The target was an acyl carrier protein from Gemmiger, or possibly one domain of it. The binding site was a largely helical, strongly acidic surface with an exposed leucine and tryptophan among its carboxylates.

Target sequence: MQYNDLLEILAEQFDCEPDDLTEDTDLTEDLGADELDATELAWNVGEGIGREVPQEDMAACRTVGDVWRYICENTWHTAQGSF

Starting design, a 94-residue minibinder: SEAIRRIFEAVRREARREEGRIIRAIERARRGNPEEARRRIARARELVPIVIARAEKRVRREMARGRFTPEEILRKALELVRFMASWIPRRYAQ

Modelled complex:
């Protein structure tokens, strides 16, 4: 899953353009995310990385950058994710 | 279309099944306090229509895109309903 894929997921969920999003974009204050948005985002991210993502993990993310760091930390380990 | 109406009906049916599971989970967790159980059930039930609305929005979008067959869209929509609904008892049964 690439950073641009995350931007597309967010743009779709929050009805905005990918170009309007930065790593500092606040999910709650800028995009209006609530607890159910955190659930939906967890579903979308989980499909992208091939593992279940708990809602609580997305709810702990404040910004787009936080979500991306989560994805990087919870995607294939470098040694195991090498092709 | 007929396909989208059938999918919406299935989504709503699944959400009602999940609502029942949520209610029973809260009742089990709060057996010694029925007034608290009633309050938590009421709050949890308020979320069920929102789960339906988000699943239906996803269905409309996927039907318009044509990336998946209606059967695949249905399967994904039911999985989404179950996933979102599974969080509700974790939030409200404790």
């Amino acid at each position: 899953m690439q950073y641009n894929d995350l931007l597309e997921i967010l743009a779709e969920q929050f009805d905005c353009e990918p170009d309007d999003l930065t790593e500092d974009t606040d999910l709650t204050e800028d995009l209006g995310a609530d607890e159910l948005d955190a659930t939906e985002l967890a579903w979308n991210v989980g499909e992208g990385i091939g593992r279940e993502v708990p809602q609580e993990d997305m709810a702990a993310c404040r910004t787009v950058g936080d979500v991306w760091r989560y994805i990087c930390e919870n995607t294939w380990h470098t040694a195991q994710g090498s092709f | 279309s007929e396909a989208i109406r059938r999918i919406f009906e299935a989504v709503r049916r699944e959400a009602r099944r999940e609502e029942g599971r949520i209610i029973r989970a809260i009742e089990r967790a709060r057996r010694g306090n029925p007034e608290e159980a009633r309050r938590r059930i009421a709050r949890a039930r308020e979320l069920v229509p929102i789960v339906i609305a988000r699943a239906e929005k996803r269905v409309r979008r996927e039907m318009a895109r044509g990336r998946f067959t209606p059967e695949e869209i249905l399967r994904k929509a039911l999985e989404l309903v179950r996933f979102m609904a599974s969080w509700i008892p974790r939030r409200y049964a404790q």

The binder's second helix offered mostly basic side chains to the site, while its third laid hydrophobic ones over the target's Leu36, Thr39 and Trp43. All structures and outcomes described here were computed from models of the complex and its interface, not measured.

The first round combined Glu35Arg and Pro89Lys, at binder positions with no steady target contact. Predicted affinity rose, and both mutations entered the parent sequence. Neither new residue engaged the target, so contacts do not explain the gain. Added positive charge may have suited the acidic partner, or removing proline may have steadied the third helix.

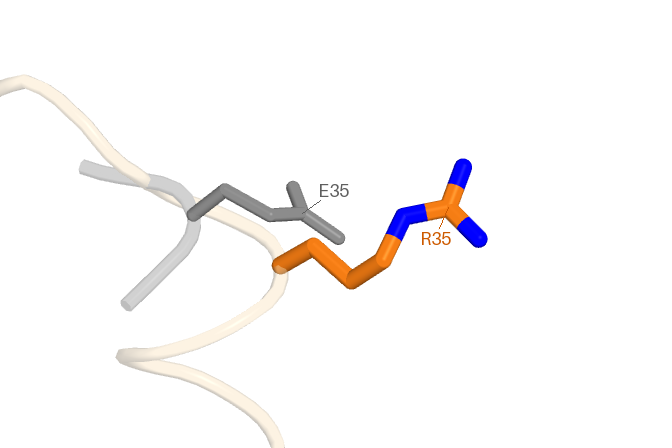
Glu35Arg, with no target residue near enough to draw; close-ups show old side chains in gray, new ones in orange and target residues in blue. Each close-up shows one of several predicted models, with close polar atoms joined by dashes; some don't hold up in repeat predictions, and the text doesn't count them.

Next came Lys76His and Trp87His. Lys76 had formed a salt bridge with the target's Glu47, while Trp87 lay against Glu35, Leu36 and Gln55, hydrogen-bonding to the last. Computed binding went down sharply. His76 only grazed Trp43, His87 kept just the packing on Gln55, and the binder's Phe83 lost two contacts. The smaller, mostly neutral histidines probably replaced neither the charge nor the broad ring.

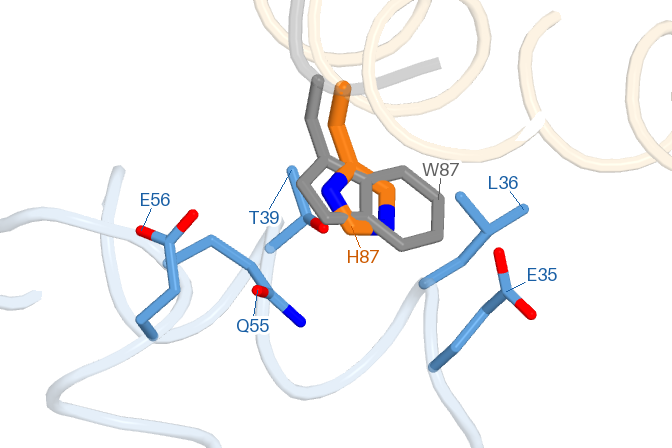
Trp87His, with target Glu35, Leu36, Thr39, Gln55 and Glu56.

Arg54Ile and Arg61Lys were tried together. Arg54 had rested on the target's Leu36 and bridged to Asp37 and Glu40, and Arg61 had paired with Glu12. Predicted affinity fell steeply. The complex could not be modelled with confidence, leaving no new contacts to interpret, though isoleucine plainly cannot pair with carboxylates.

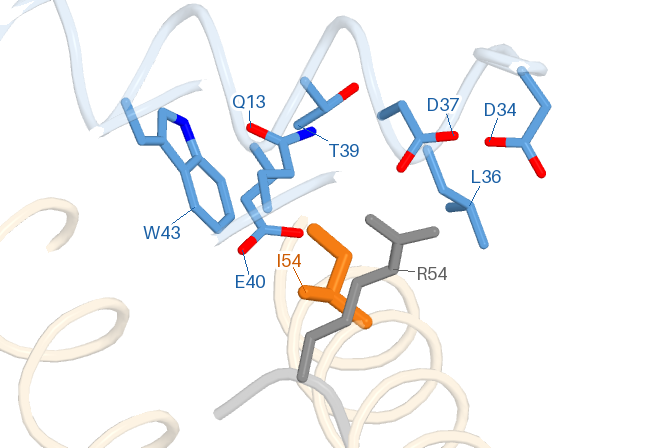
Arg54Ile, with nearby target residues including Leu36, Asp37 and Glu40.

Arg58Thr and Arg91Tyr replaced two other arginines, the first bonded to the target's Asn44 and Glu47, the second to its Glu35. The result was a large drop in computed binding. Neither replacement held a steady contact, suggesting that long, positive side chains mattered at one or both positions.

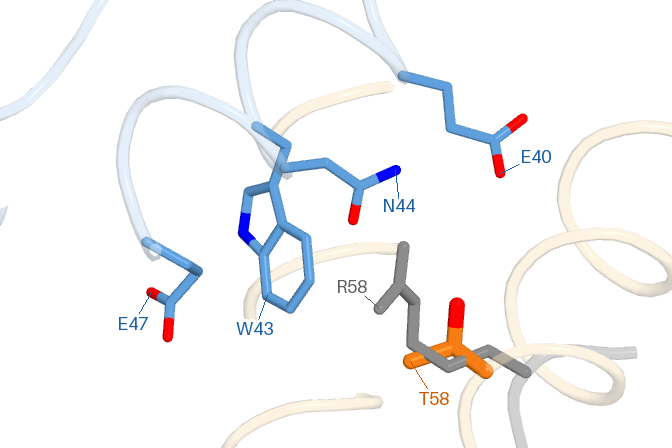
Arg58Thr, with target Glu40, Trp43, Asn44 and Glu47.

The following round paired Glu79Asp with Phe83Tyr. Glu79 had leaned on the target's Trp43, and Phe83 sat among Thr39, Ala42, Trp43 and Glu52. Predicted affinity fell a long way. Asp79 still touched Trp43, while Tyr83 hydrogen-bonded to the backbone of Val53 but lost Ala42. The hydroxyl may have displaced the ring, although the aspartate could also have contributed.

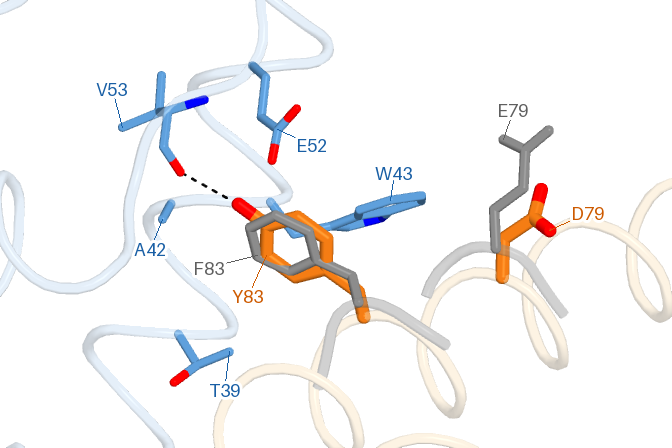
Phe83Tyr and Glu79Asp, with target Thr39, Ala42, Trp43, Glu52 and Val53.

Phe68Leu changed a binder loop residue with no steady target contact, and Lys76Asn changed the partner of the target's Glu47. Computed binding went down. Leu68 stayed clear of the target and Asn76 merely brushed Trp43. As with histidine at 76, the salt bridge was gone, a plausible cause, though an effect of the loop mutation could not be excluded.

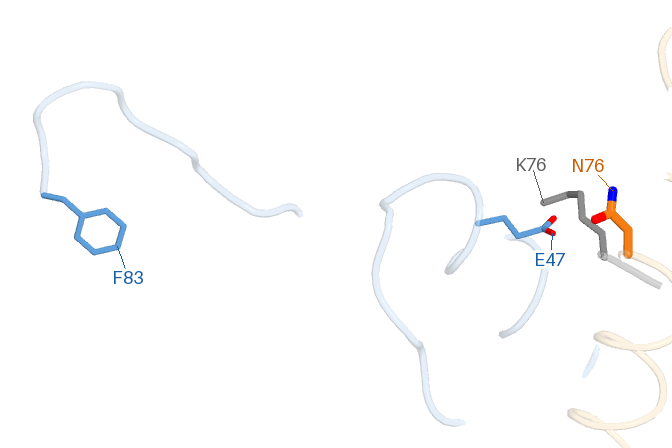
Lys76Asn, with Glu47 and the target's own Phe83.

Leu80Tyr and Phe83Gln altered two binder residues that both lay against the target's Trp43. Predicted affinity fell heavily, and the model gave no reliable placement of the binder. Making both side chains more polar may have undermined the hydrophobic center of the interface.

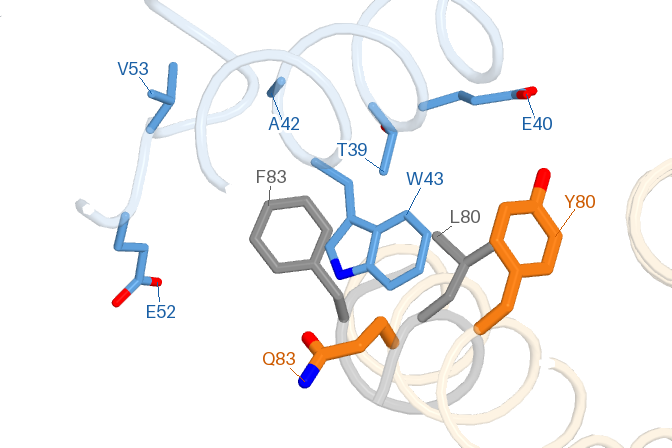
Phe83Gln and Leu80Tyr, with target residues including Thr39, Glu40, Ala42 and Trp43.

Met84Glu was tested alone, at a residue that had covered the target's Leu36 and Thr39. Down went computed binding, by a wide margin. Glu84 kept Thr39 but lost Leu36 and sat close to the target's Glu40. The likely cost was twofold: less hydrophobic packing, and repulsion between carboxylates.

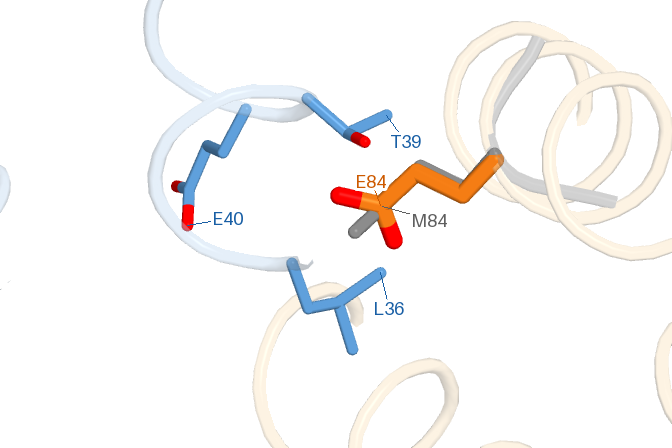
Met84Glu, with target Leu36, Thr39 and Glu40.

Then came Ile52Val, at a position without steady target contact, and Glu79Gly, at the residue leaning on the target's Trp43. Predicted affinity rose, and the parent sequence took both. Val52 remained out of contact and Gly79 scarcely reached Trp43, but the binder's Met84 now packed against Glu40, while its Arg54 stopped packing on Asp37. Shedding a negative charge near an acidic surface may have helped, though neither mutation was tested alone.

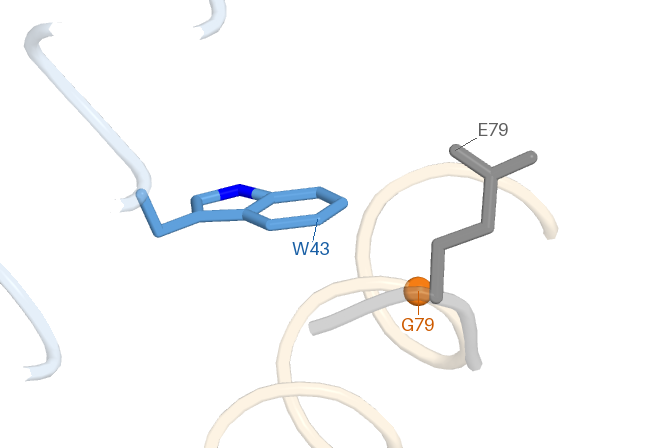
Glu79Gly, with target Trp43.

Leu80Phe was a single mutation of a residue that had touched only the target's Trp43. Computed binding went up, and it was carried forward. Phe80 reached both Trp43 and Glu40, and the binder's Arg58 gained a salt bridge to Glu40. The larger, flat ring probably filled the space beside the tryptophan more completely.

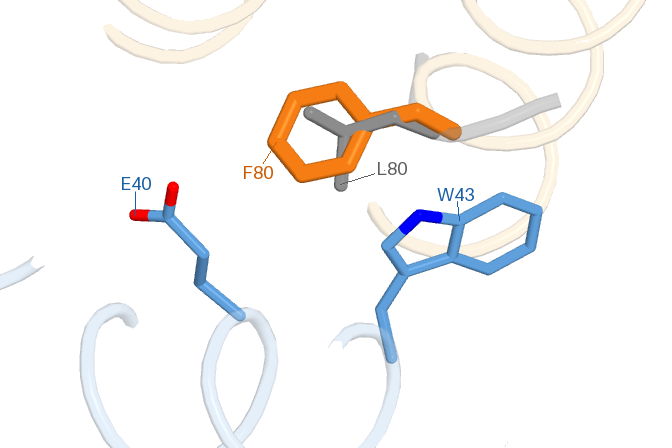
Leu80Phe, with target Glu40 and Trp43.

Phe83Leu was combined with Arg91Tyr, changing the ring among the target's Thr39, Ala42, Trp43 and Glu52 and the arginine paired with its Glu35. Predicted affinity fell markedly. Leu83 retained only Trp43, and Tyr91 again found no steady partner. Leucine seemed too small to span the site, but the lost salt bridge may have shared the blame.

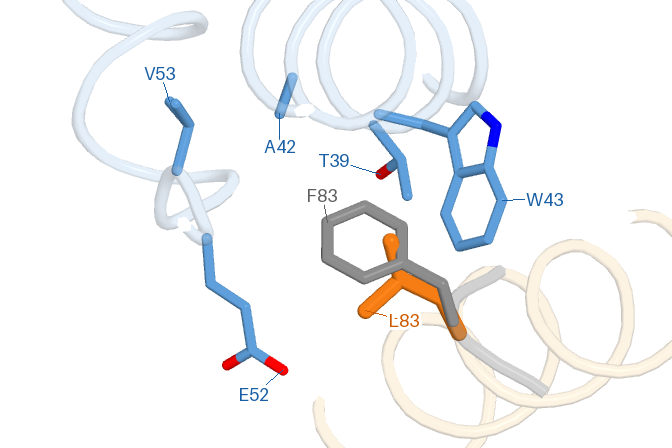
Phe83Leu, with target Thr39, Ala42, Trp43, Glu52 and Val53.

Phe80Trp and Phe83Tyr enlarged both rings flanking the target's Trp43. Computed binding went far down. Trp80 kept the same partners as phenylalanine, whereas Tyr83 lost Ala42 and Glu52, and the binder's Arg90 parted from Glu56. Tyrosine at 83 had now twice given up Ala42, hinting at a poor fit, while the effect of Trp80 itself remained uncertain.

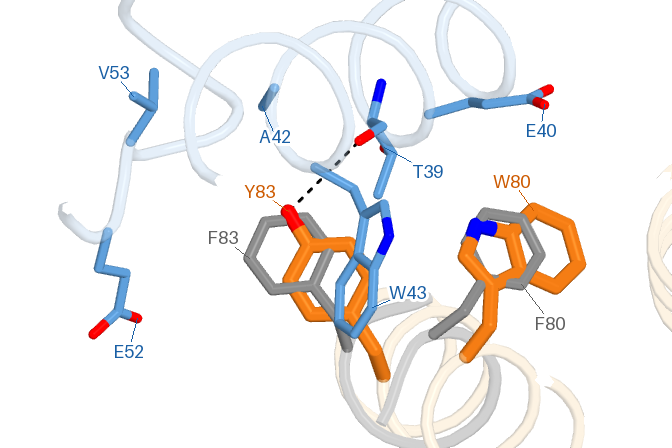
Phe83Tyr and Phe80Trp, with target residues including Glu40, Ala42, Trp43 and Glu52.

Another round joined Gly79Leu to Trp87Lys. Gly79 had hardly touched the target, while Trp87 by now covered its Glu35, Leu36, Thr39 and Gln55. The fall in predicted affinity was large. Leu79 added little contact; Lys87 kept Thr39 and bridged to Glu52, but the binder's Phe83 lost Ala42 and Glu52, as it had alongside His87. New salt bridges here and elsewhere apparently could not make up for the missing indole, which may also have helped seat Phe83.

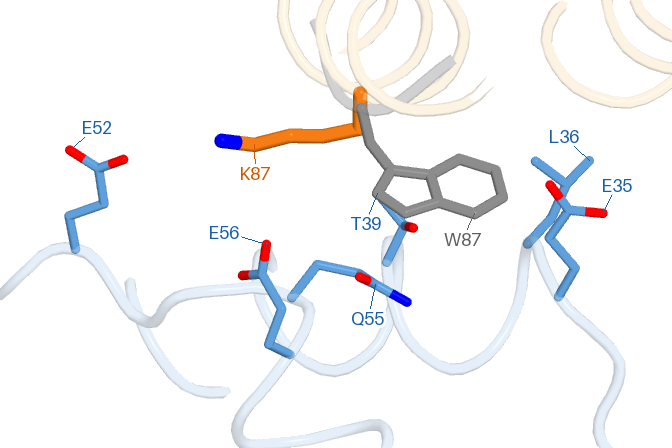
Trp87Lys, with target Glu35, Leu36, Thr39, Glu52, Gln55 and Glu56.

Phe83His and Arg91Leu revisited the ring beside the target's Ala42 and Trp43 and the salt bridge to its Glu35. Computed binding went down. His83 packed on Thr39 and Trp43 and hydrogen-bonded to the Thr39 backbone, but missed Ala42 and Glu52, while Leu91 barely reached Glu35. The new hydrogen bond presumably counted for less than the packing and charge pairing given up.

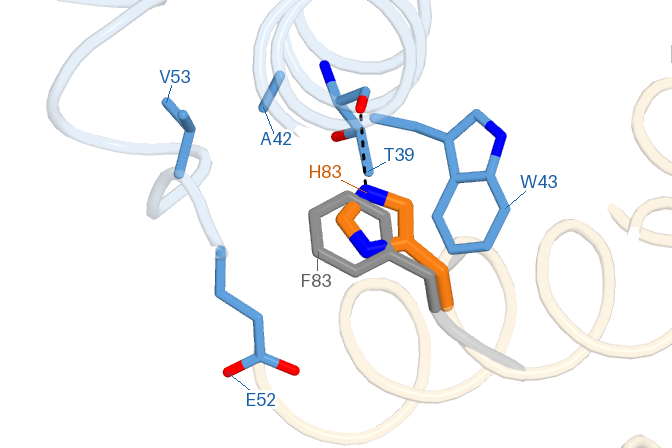
Phe83His, with target Thr39, Ala42, Trp43, Glu52 and Val53.

Lys57Thr and Arg90Glu replaced the binder's salt-bridge partners for the target's Asp15 and Glu56, respectively. Predicted affinity stayed about level, and the parent sequence was kept. Neither new residue made a steady contact, so these two bridges seemed to contribute little, perhaps because they were exposed to water.

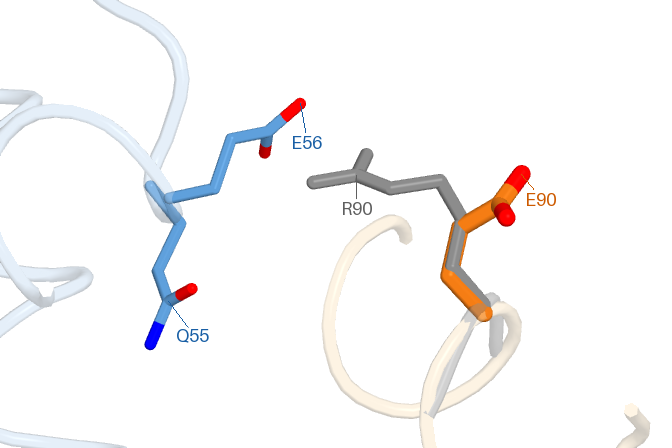
Arg90Glu, with target Gln55 and Glu56.

Lys57His changed the partner of the target's Asp15 on its own. Computed binding was essentially unchanged, and the mutation was not adopted. His57 had no steady contact, supporting the inference that this salt bridge was dispensable.

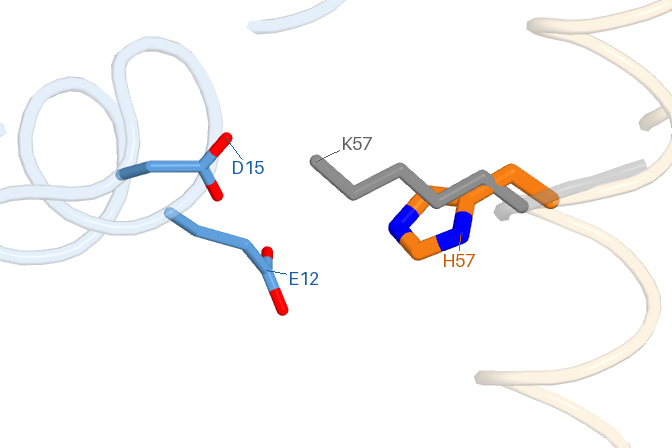
Lys57His, with target Glu12 and Asp15.

Arg54Gln came with the reversion Phe80Leu. Arg54 had touched the target's Leu36 and bridged to Asp37 and Glu40, while Phe80 lay on Glu40 and Trp43. Predicted affinity fell sharply. Gln54 merely packed against Glu40, Leu80 kept only Trp43, and the binder's Arg58 lost its bridge to Glu40. The reversion undid an earlier gain, and neutralizing position 54 probably added to the loss.

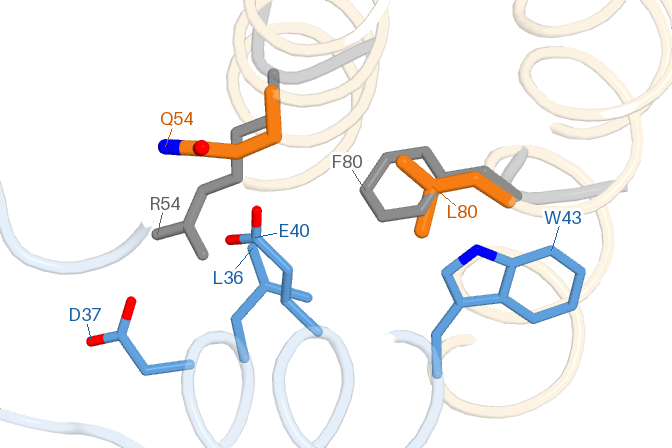
Arg54Gln and Phe80Leu, with target Leu36, Asp37, Glu40 and Trp43.

The best design was therefore the parent sequence carrying Glu35Arg, Ile52Val, Glu79Gly, Leu80Phe and Pro89Lys. Its computed binding was far above that of the starting design, and its interface was modelled with confidence.

Final sequence: SEAIRRIFEAVRREARREEGRIIRAIERARRGNPREARRRIARARELVPIVVARAEKRVRREMARGRFTPEEILRKALGFVRFMASWIKRRYAQ

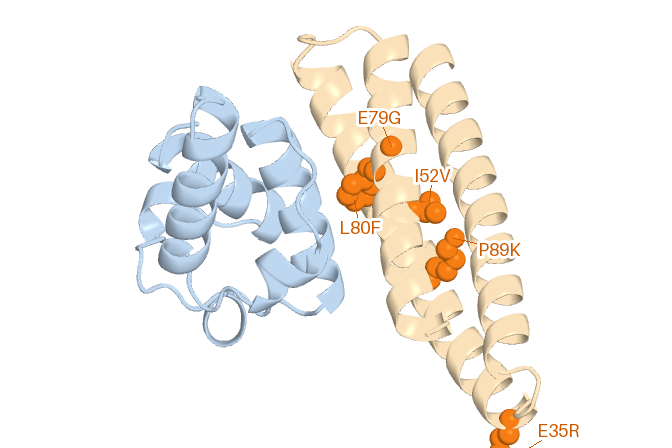
The whole final complex, with the target in pale blue, the binder in pale orange and the side chains that differ from the start as orange spheres.

Against this target, the predictions favored a hydrophobic center on the binder's third helix: Phe80 beside the target's Glu40 and Trp43, Phe83 reaching Ala42, Met84 over Leu36 and Thr39, and Trp87 stretching from Glu35 to Gln55. The cleanest evidence, from single mutations, was for phenylalanine over leucine at 80 and methionine over glutamate at 84. Every replacement of Phe83 or Trp87 accompanied a fall in predicted affinity, though always alongside a second mutation.

Around that center, the models preferred long, basic side chains: Arg54 for the target's Asp37 and Glu40, Arg58 for Glu40, Asn44 and Glu47, Lys76 for Glu47 and Arg91 for Glu35, with Arg61 possibly helping at Glu12. These too were inferred from paired mutations. Binder positions 57 and 90 appeared tolerant, and 79 did not seem to need a side chain. What the predictions disfavored was a carboxylate near the target's Glu40, shrinking the central rings or making them more polar, and trading broad packing for an isolated hydrogen bond or salt bridge.